Side-chain changes in a minibinder against ribosomal protein L17

The target was the bacterial 50S ribosomal protein L17.

Target sequence: MNHLGRSRKFSRVKKQRVALLKTLLGSFIMREKITTTEAKAKEIKPMVDKIITKVKKVSKDETKKVAVLRDLRKGLPLIAVKKLSGEFAQKFDGRESGYTRIIKMGQRKSDGAAMAVIEFV

Starting binder sequence: EKEKYQEGLKKYPDDVLLQLSYAKYLFVNGMKKELEEFIENSVKNSDTYEILEQFLENSELFTKEELYLLYEMFPKDTKEIFYEAIDFLQ

Predicted starting complex, target first:
Amino acid sequence: MNHLGRSRKFSRVKKQRVALLKTLLGSFIMREKITTTEAKAKEIKPMVDKIITKVKKVSKDETKKVAVLRDLRKGLPLIAVKKLSGEFAQKFDGRESGYTRIIKMGQRKSDGAAMAVIEFV
Amino acid sequence: EKEKYQEGLKKYPDDVLLQLSYAKYLFVNGMKKELEEFIENSVKNSDTYEILEQFLENSELFTKEELYLLYEMFPKDTKEIFYEAIDFLQ
Repeated sequence: MNHLGRSRKFSRVKKQRVALLKTLLGSFIMREKITTTEAKAKEIKPMVDKIITKVKKVSKDETKKVAVLRDLRKGLPLIAVKKLSGEFAQKFDGRESGYTRIIKMGQRKSDGAAMAVIEFV
Repeated sequence: EKEKYQEGLKKYPDDVLLQLSYAKYLFVNGMKKELEEFIENSVKNSDTYEILEQFLENSELFTKEELYLLYEMFPKDTKEIFYEAIDFLQ
């Protein structure tokens, strides 16, 4: 780690953003339905759709499956990767795309943020 | 100092930063019973994952050890996701 003060502070903010994205994706995969800000829901929707597509494509090829799961582990907590490696992906066998939807929920009282539910279809 | 937090929360019950600062105050002063009640009430009124995400978003208010101990007070199935995040933020 570079010992410049501003470099350390900037690095912490970047790490925090990475951790927040990882926990948001993991939480959604584990709960299958979450309430979050509309901005966060819109950010993760294409990421989740892509994740499901990747897992589906390799479901029958063990060598490729291991590689895909290892790559997904870089951006997802372990428990979510384990769920994706199991029967969860079979839920989408008859679907080619559009595994998630966003339902707008109005504003959160505390800060006025536009809220949404994101769920698997 | 307890009175200041309680007065602030009475005026601004939805202030996330004030809620988290109060939780830290209770924790640091060993007020376990009060902290458990505060967290239990917060979980009743909010999604557990949303609360834990707010702790992570405001992680600079806490040491790594404080975050681990606070997360232990929440349901078991939420811990694994956030433990990885705390380790990464070190």

All structures and changes in binding described here were predicted by computation, not measured.

After Tyr49Leu, the binder was predicted to bind about as before. In the binder's fourth helix, Tyr49 had rested against the target's Ser27 and Arg31. Leucine kept Ser27 and exchanged Arg31 for the hydrophobic Leu24 and Ile34. Contacts elsewhere were both gained and lost, perhaps cancelling out. The starting design remained the incumbent, the best design so far.

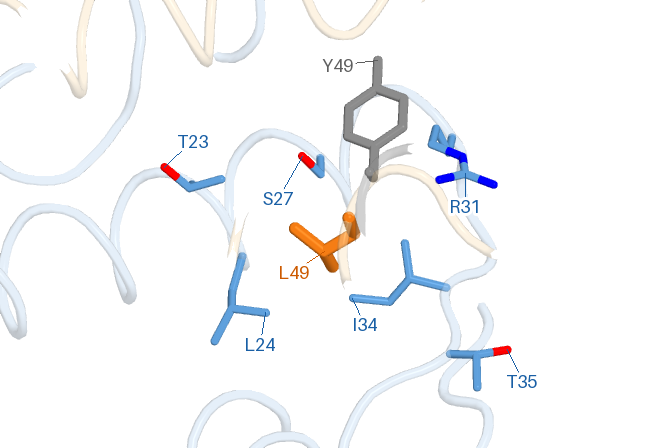
Tyr49Leu near target Leu24, Ser27, Arg31 and Ile34, with the old side chain gray, the new one orange and target residues blue. The close-ups each come from a single predicted structure, whose polar contacts are dashed; some don't hold up in repeat predictions, and the text doesn't count them.

Tyr49Leu together with Thr78Glu was expected to improve binding. Leu49 sat as it had on its own. In the binder's sixth helix, Thr78 had made no lasting contact, whereas the longer, negatively charged glutamate formed a salt bridge with the target's Arg31. Since leucine alone had been neutral, the gain probably came from the glutamate, at least alongside Leu49. This mutant became the incumbent, carrying both changes forward.

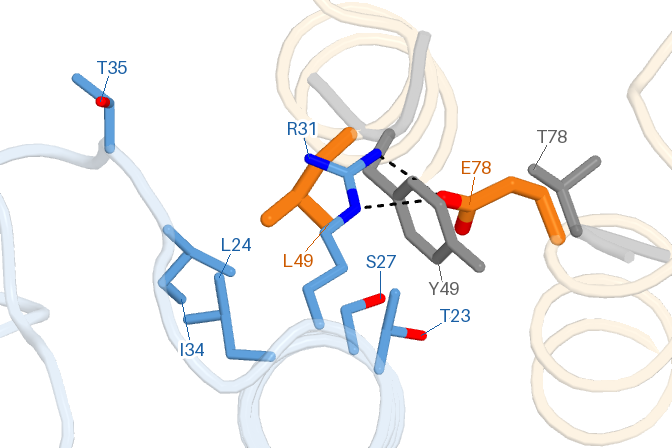
Tyr49Leu and Thr78Glu, with target Leu24, Ser27, Arg31 and Ile34.

In the model, Glu84Asp probably left recognition of the target intact. Aspartate, shorter by a methylene group, preserved this sixth-helix position's salt bridges to the target's Lys22 and Arg73 and its contact with Pro77. It lost the hydrogen bond to the backbone of target Leu78, which suggested that charge mattered more here than that bond. The incumbent kept Glu84.

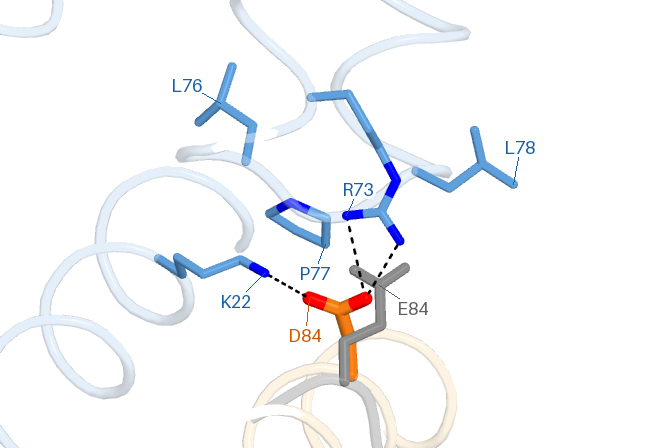
Glu84Asp, with target Lys22, Arg73, Pro77 and Leu78.

The predicted outcome of Phe88Glu was better engagement of the target. Near the end of the sixth helix, phenylalanine had lain against the target's Lys15, Val18 and Ala19. Glutamate gave up Lys15, still touched Val18 and Ala19, and added a salt bridge to Lys22. It seemed to suit this mixed surface because its methylene groups could cover nonpolar residues while its tip paired with a charge. The change joined the incumbent.

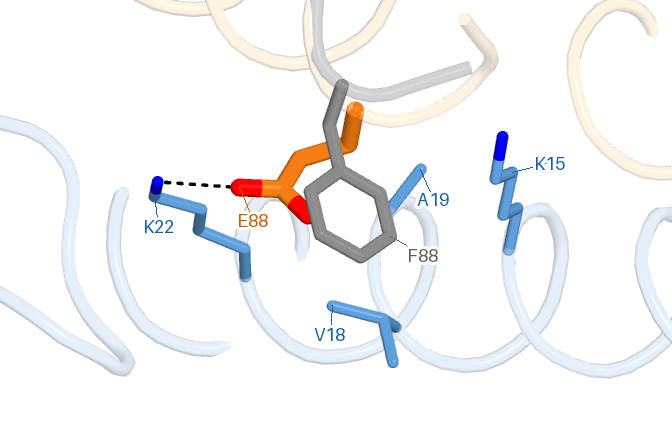
Phe88Glu, with target Lys15, Val18, Ala19 and Lys22.

For the Leu49Phe mutant, predicted affinity was lower than the incumbent's. Like the original tyrosine, the ring lay against the target's Ser27 and Arg31 instead of reaching Leu24 and Ile34. The binder's Glu53 also lost its contact with target Leu24 and its hydrogen bond to Thr36. Tyrosine had matched leucine in the starting design, so the cost may have reflected either the missing hydroxyl or a poorer fit for a ring once Glu78 also engaged Arg31. Leu49 stayed.

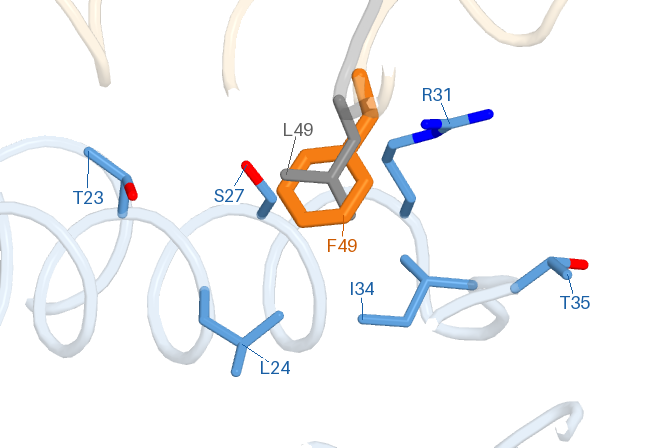
Leu49Phe, with target Leu24, Ser27, Arg31 and Ile34.

After Gln54Trp, the binder was predicted to bind more loosely. Gln54, in the fourth helix, had only grazed the target's Arg108, and tryptophan found no stable partner on the target. A large ring may have been awkward at this polar edge, but the contacts did little to explain the loss. The change was dropped.

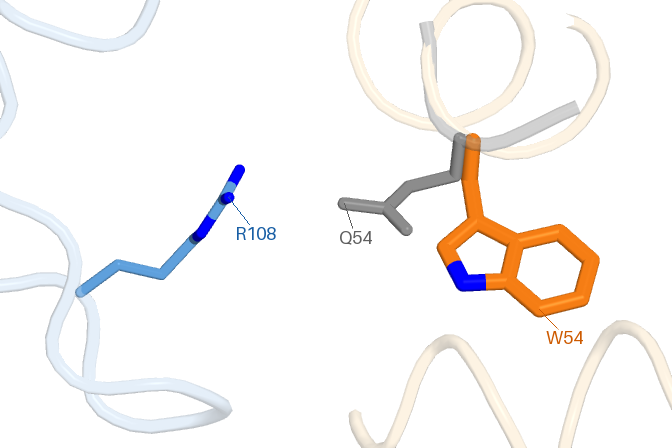
Gln54Trp, with target Arg108.

Ala23Thr was expected to strengthen binding. This position in the binder's second helix made no sustained contact with the target as either residue. Elsewhere, the binder's Ala85 came to touch target Ala19, and its Thr48 lost a hydrogen bond to target Arg31. Any benefit was presumably indirect, perhaps through a small adjustment of the binder's helices. This mutant became the incumbent.

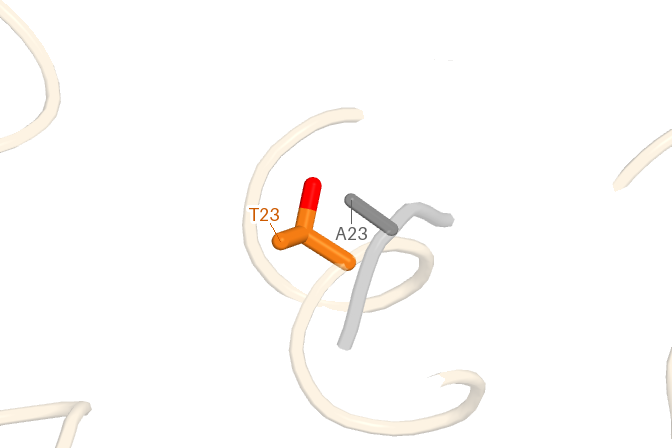
Ala23Thr, with no target residue near enough to be drawn.

In the model, Leu49Phe with Ala85Tyr probably impaired recognition of the target severely. Phe49 again traded the target's Leu24 and Ile34 for Arg31, while Tyr85, in the sixth helix, touched only target Ala19, as alanine had. The binder's Leu52 lost contact with target Thr23, and its Glu53 with Leu20 and Leu24. The drop exceeded that for Leu49Phe alone in an earlier incumbent, hinting that the bulky tyrosine wedged the surfaces apart, although it was not tested separately. Neither change was kept.

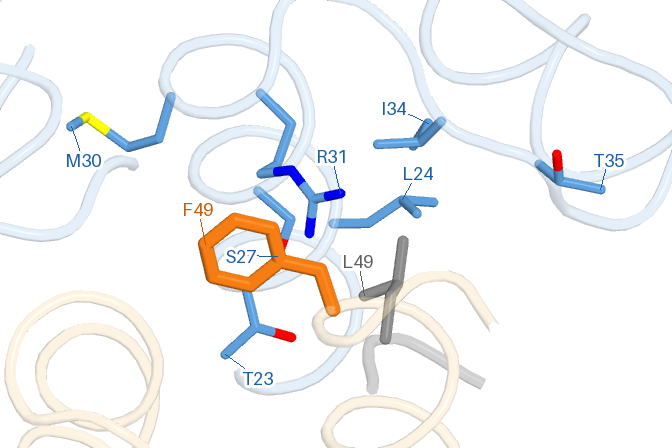
Leu49Phe from the double mutant, with target Leu24, Ser27, Arg31 and Ile34.

The predicted outcome of Asp14Met with Phe62Leu was a loss of engagement. Asp14, in a binder loop, had formed a salt bridge with the target's Lys109, and the uncharged methionine leaned against Ser110 instead. Position 62, also in a loop, had no regular target contact before or after. Either the lost charge pair or altered packing within the binder could have been responsible. The incumbent stood.

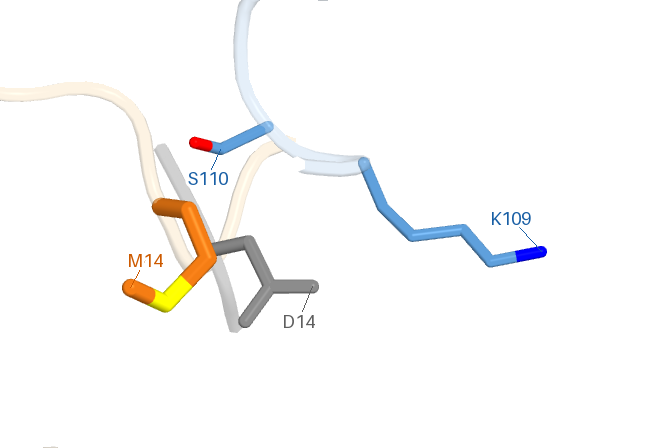
Asp14Met, with target Lys109 and Ser110.

For the Thr48Ser mutant, predicted affinity was similar to the incumbent's. In the fourth helix, serine made a hydrogen bond to the target's Arg31, whereas threonine had no persistent contact in the incumbent. An exposed hydrogen bond often gains little because it replaces bonds to water, which may have been the case here. Thr48 was retained.

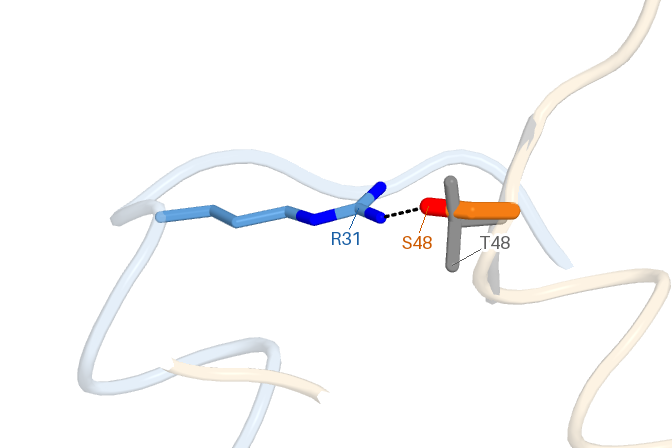
Thr48Ser, with target Arg31.

After Leu52Phe and Leu89Ile, the binder was predicted to hold the target less tightly. Leu52, in the fourth helix, had fitted against the target's Thr23, which phenylalanine only brushed. Leu89, in the sixth, had fitted against target Gln16 and Ala19, while isoleucine only skimmed Lys15 and Ala19. Both replacements were hydrophobic, so shape seemed to matter, though the loss could not be assigned to either one. Both leucines stayed.

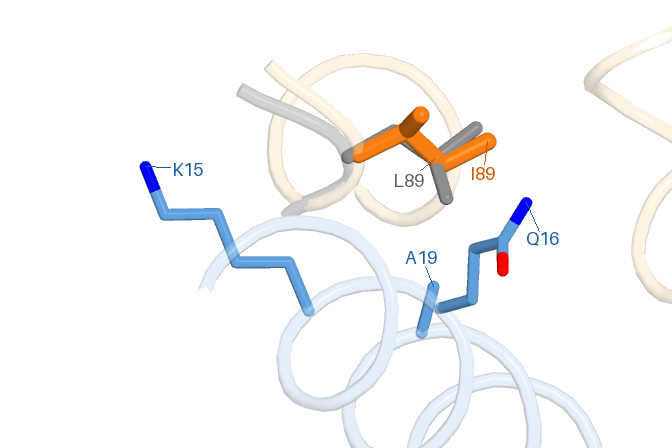
Leu89Ile, with target Lys15, Gln16 and Ala19.

Leu61Lys was expected to weaken binding. Neither residue at this fourth-helix position kept contact with the target. The binder's Ala85 slipped away from target Ala19, and its Thr48 regained the hydrogen bond to Arg31, but these shifts offered no clear explanation. Lysine may have disturbed the binder's own packing or been unwelcome near so basic a target. The incumbent was unchanged.

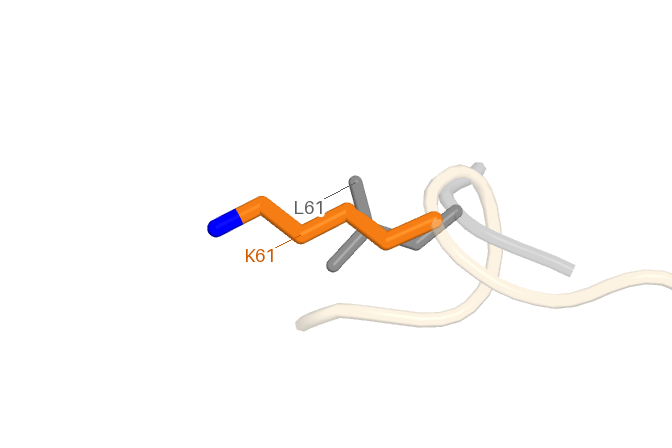
Leu61Lys, with no target residue close enough to appear.

In the model, Glu1Ser with Asp87Glu probably enhanced recognition of the target. The former removed a negative charge from the binder's N-terminus, and the latter lengthened an acidic side chain in the sixth helix. Neither position had a lasting target contact before or after, so the contacts did not explain the gain. Glutamate generally favors helices more than aspartate does, but neither change was tested alone. Both entered the incumbent.

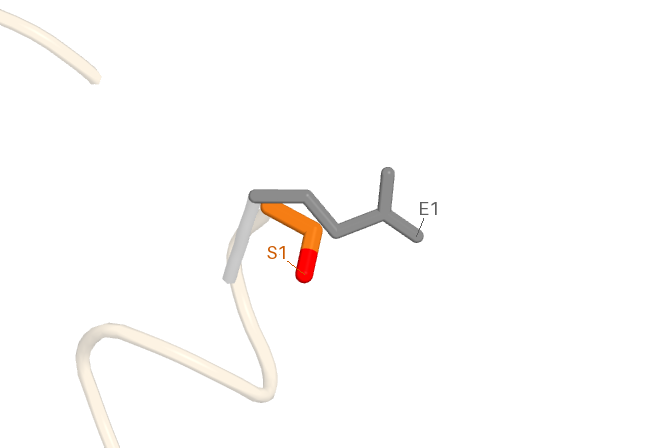
Glu1Ser, with no target residue within drawing range.

The predicted outcome of Leu17Gln with Ala85Gly was essentially unchanged engagement. Position 17, in the binder's second helix, made no steady contact with the target as either residue. Glycine removed the methyl group that had rested on the target's Ala19, leaving only glancing contact with Ala19 and Thr23. That methyl apparently contributed little, unless the two changes offset each other. Neither was adopted.

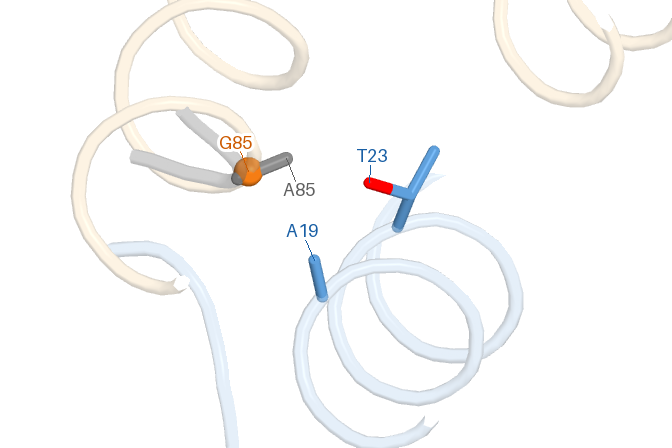
Ala85Gly from the double mutant, with target Ala19 and Thr23.

For the mutant combining Ala85Pro and Glu88Tyr, predicted affinity was far below the incumbent's. Pro85 touched the target's Ala19 and Thr23, but proline lacks a backbone amide hydrogen and tends to distort a helix. Tyr88 lay against target Lys15 and Val18, giving up Ala19 and the salt bridge to Lys22, and the binder's Ile81 lost target Pro77. Helix distortion and the missing charge pair were both plausible causes, the latter in keeping with the earlier advantage of glutamate over phenylalanine. Both changes were discarded.

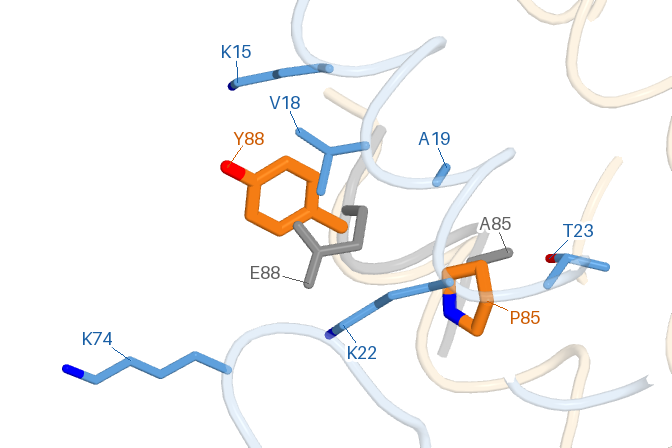
Ala85Pro and Glu88Tyr, with target Lys15, Val18, Ala19, Lys22 and Thr23.

After Ala85Gly alone, the binder was predicted to bind much as before. Alanine's contact with the target's Ala19 again gave way to a faint touch on Ala19 and Thr23. The methyl group therefore seemed dispensable, and Leu17Gln had probably been near neutral too. The incumbent kept Ala85.

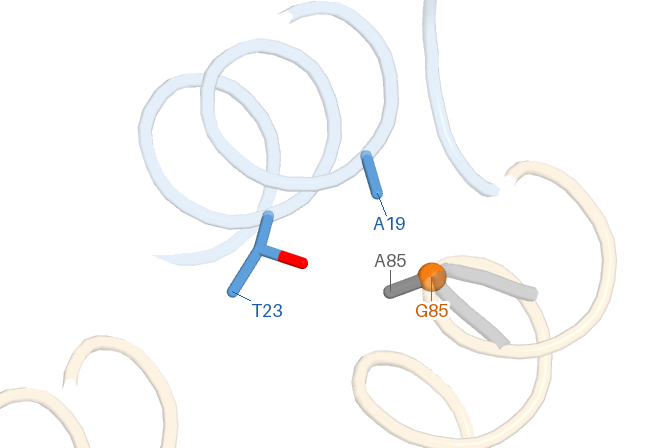
Ala85Gly, with target Ala19 and Thr23.

The best design overall carried Glu1Ser, Ala23Thr, Tyr49Leu, Thr78Glu, Asp87Glu and Phe88Glu. Its predicted binding was far better than that of the starting design, and its interface was modelled with confidence.

Final binder sequence: SKEKYQEGLKKYPDDVLLQLSYTKYLFVNGMKKELEEFIENSVKNSDTLEILEQFLENSELFTKEELYLLYEMFPKDEKEIFYEAIEELQ

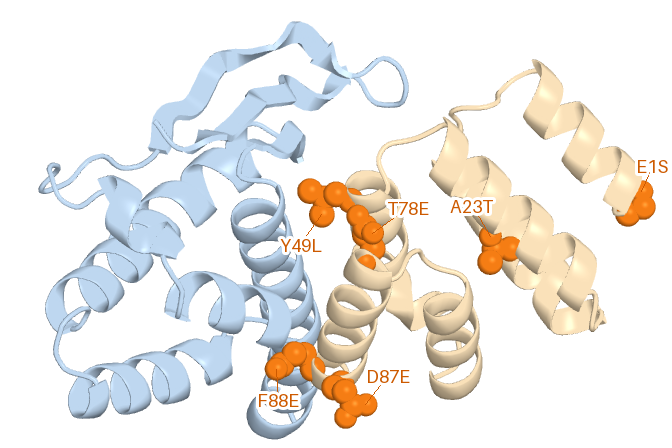
The final complex, with the target pale blue, the binder pale orange and side chains differing from the start as orange spheres.

Overall, the predictions favored acidic side chains placed within reach of the target's basic residues, presented by the binder's fourth and sixth helices. The clearest gains came from Glu78, paired with target Arg31, and Glu88, paired with target Lys22. At binder position 84, either acid served to engage target Lys22 and Arg73. The binder's Asp47 also paired with target Arg31, its Glu50 with Arg108, and its Glu53 and Glu57 with Lys40, though these were never varied.

Among those charges, the favored design placed aliphatic side chains: Leu49 against target Leu24, Ser27 and Ile34, Leu52 and Leu56 against Thr23, Ile81 against Thr23, Pro77 and Ile79, and Leu89 against Gln16 and Ala19. Binder position 85, facing target Ala19, tolerated alanine or glycine.

The predictions argued against introducing aromatic rings, since every mutant that did so, at binder position 49, 52, 54, 85 or 88, fared worse, although several carried a second change. Proline at 85, lysine at 61 and loss of the acid at 14 also appeared only in poorer mutants. Finally, an added hydrogen bond did not guarantee better predicted binding, while some changes without any target contact improved it, so the rest of the binder deserved attention too.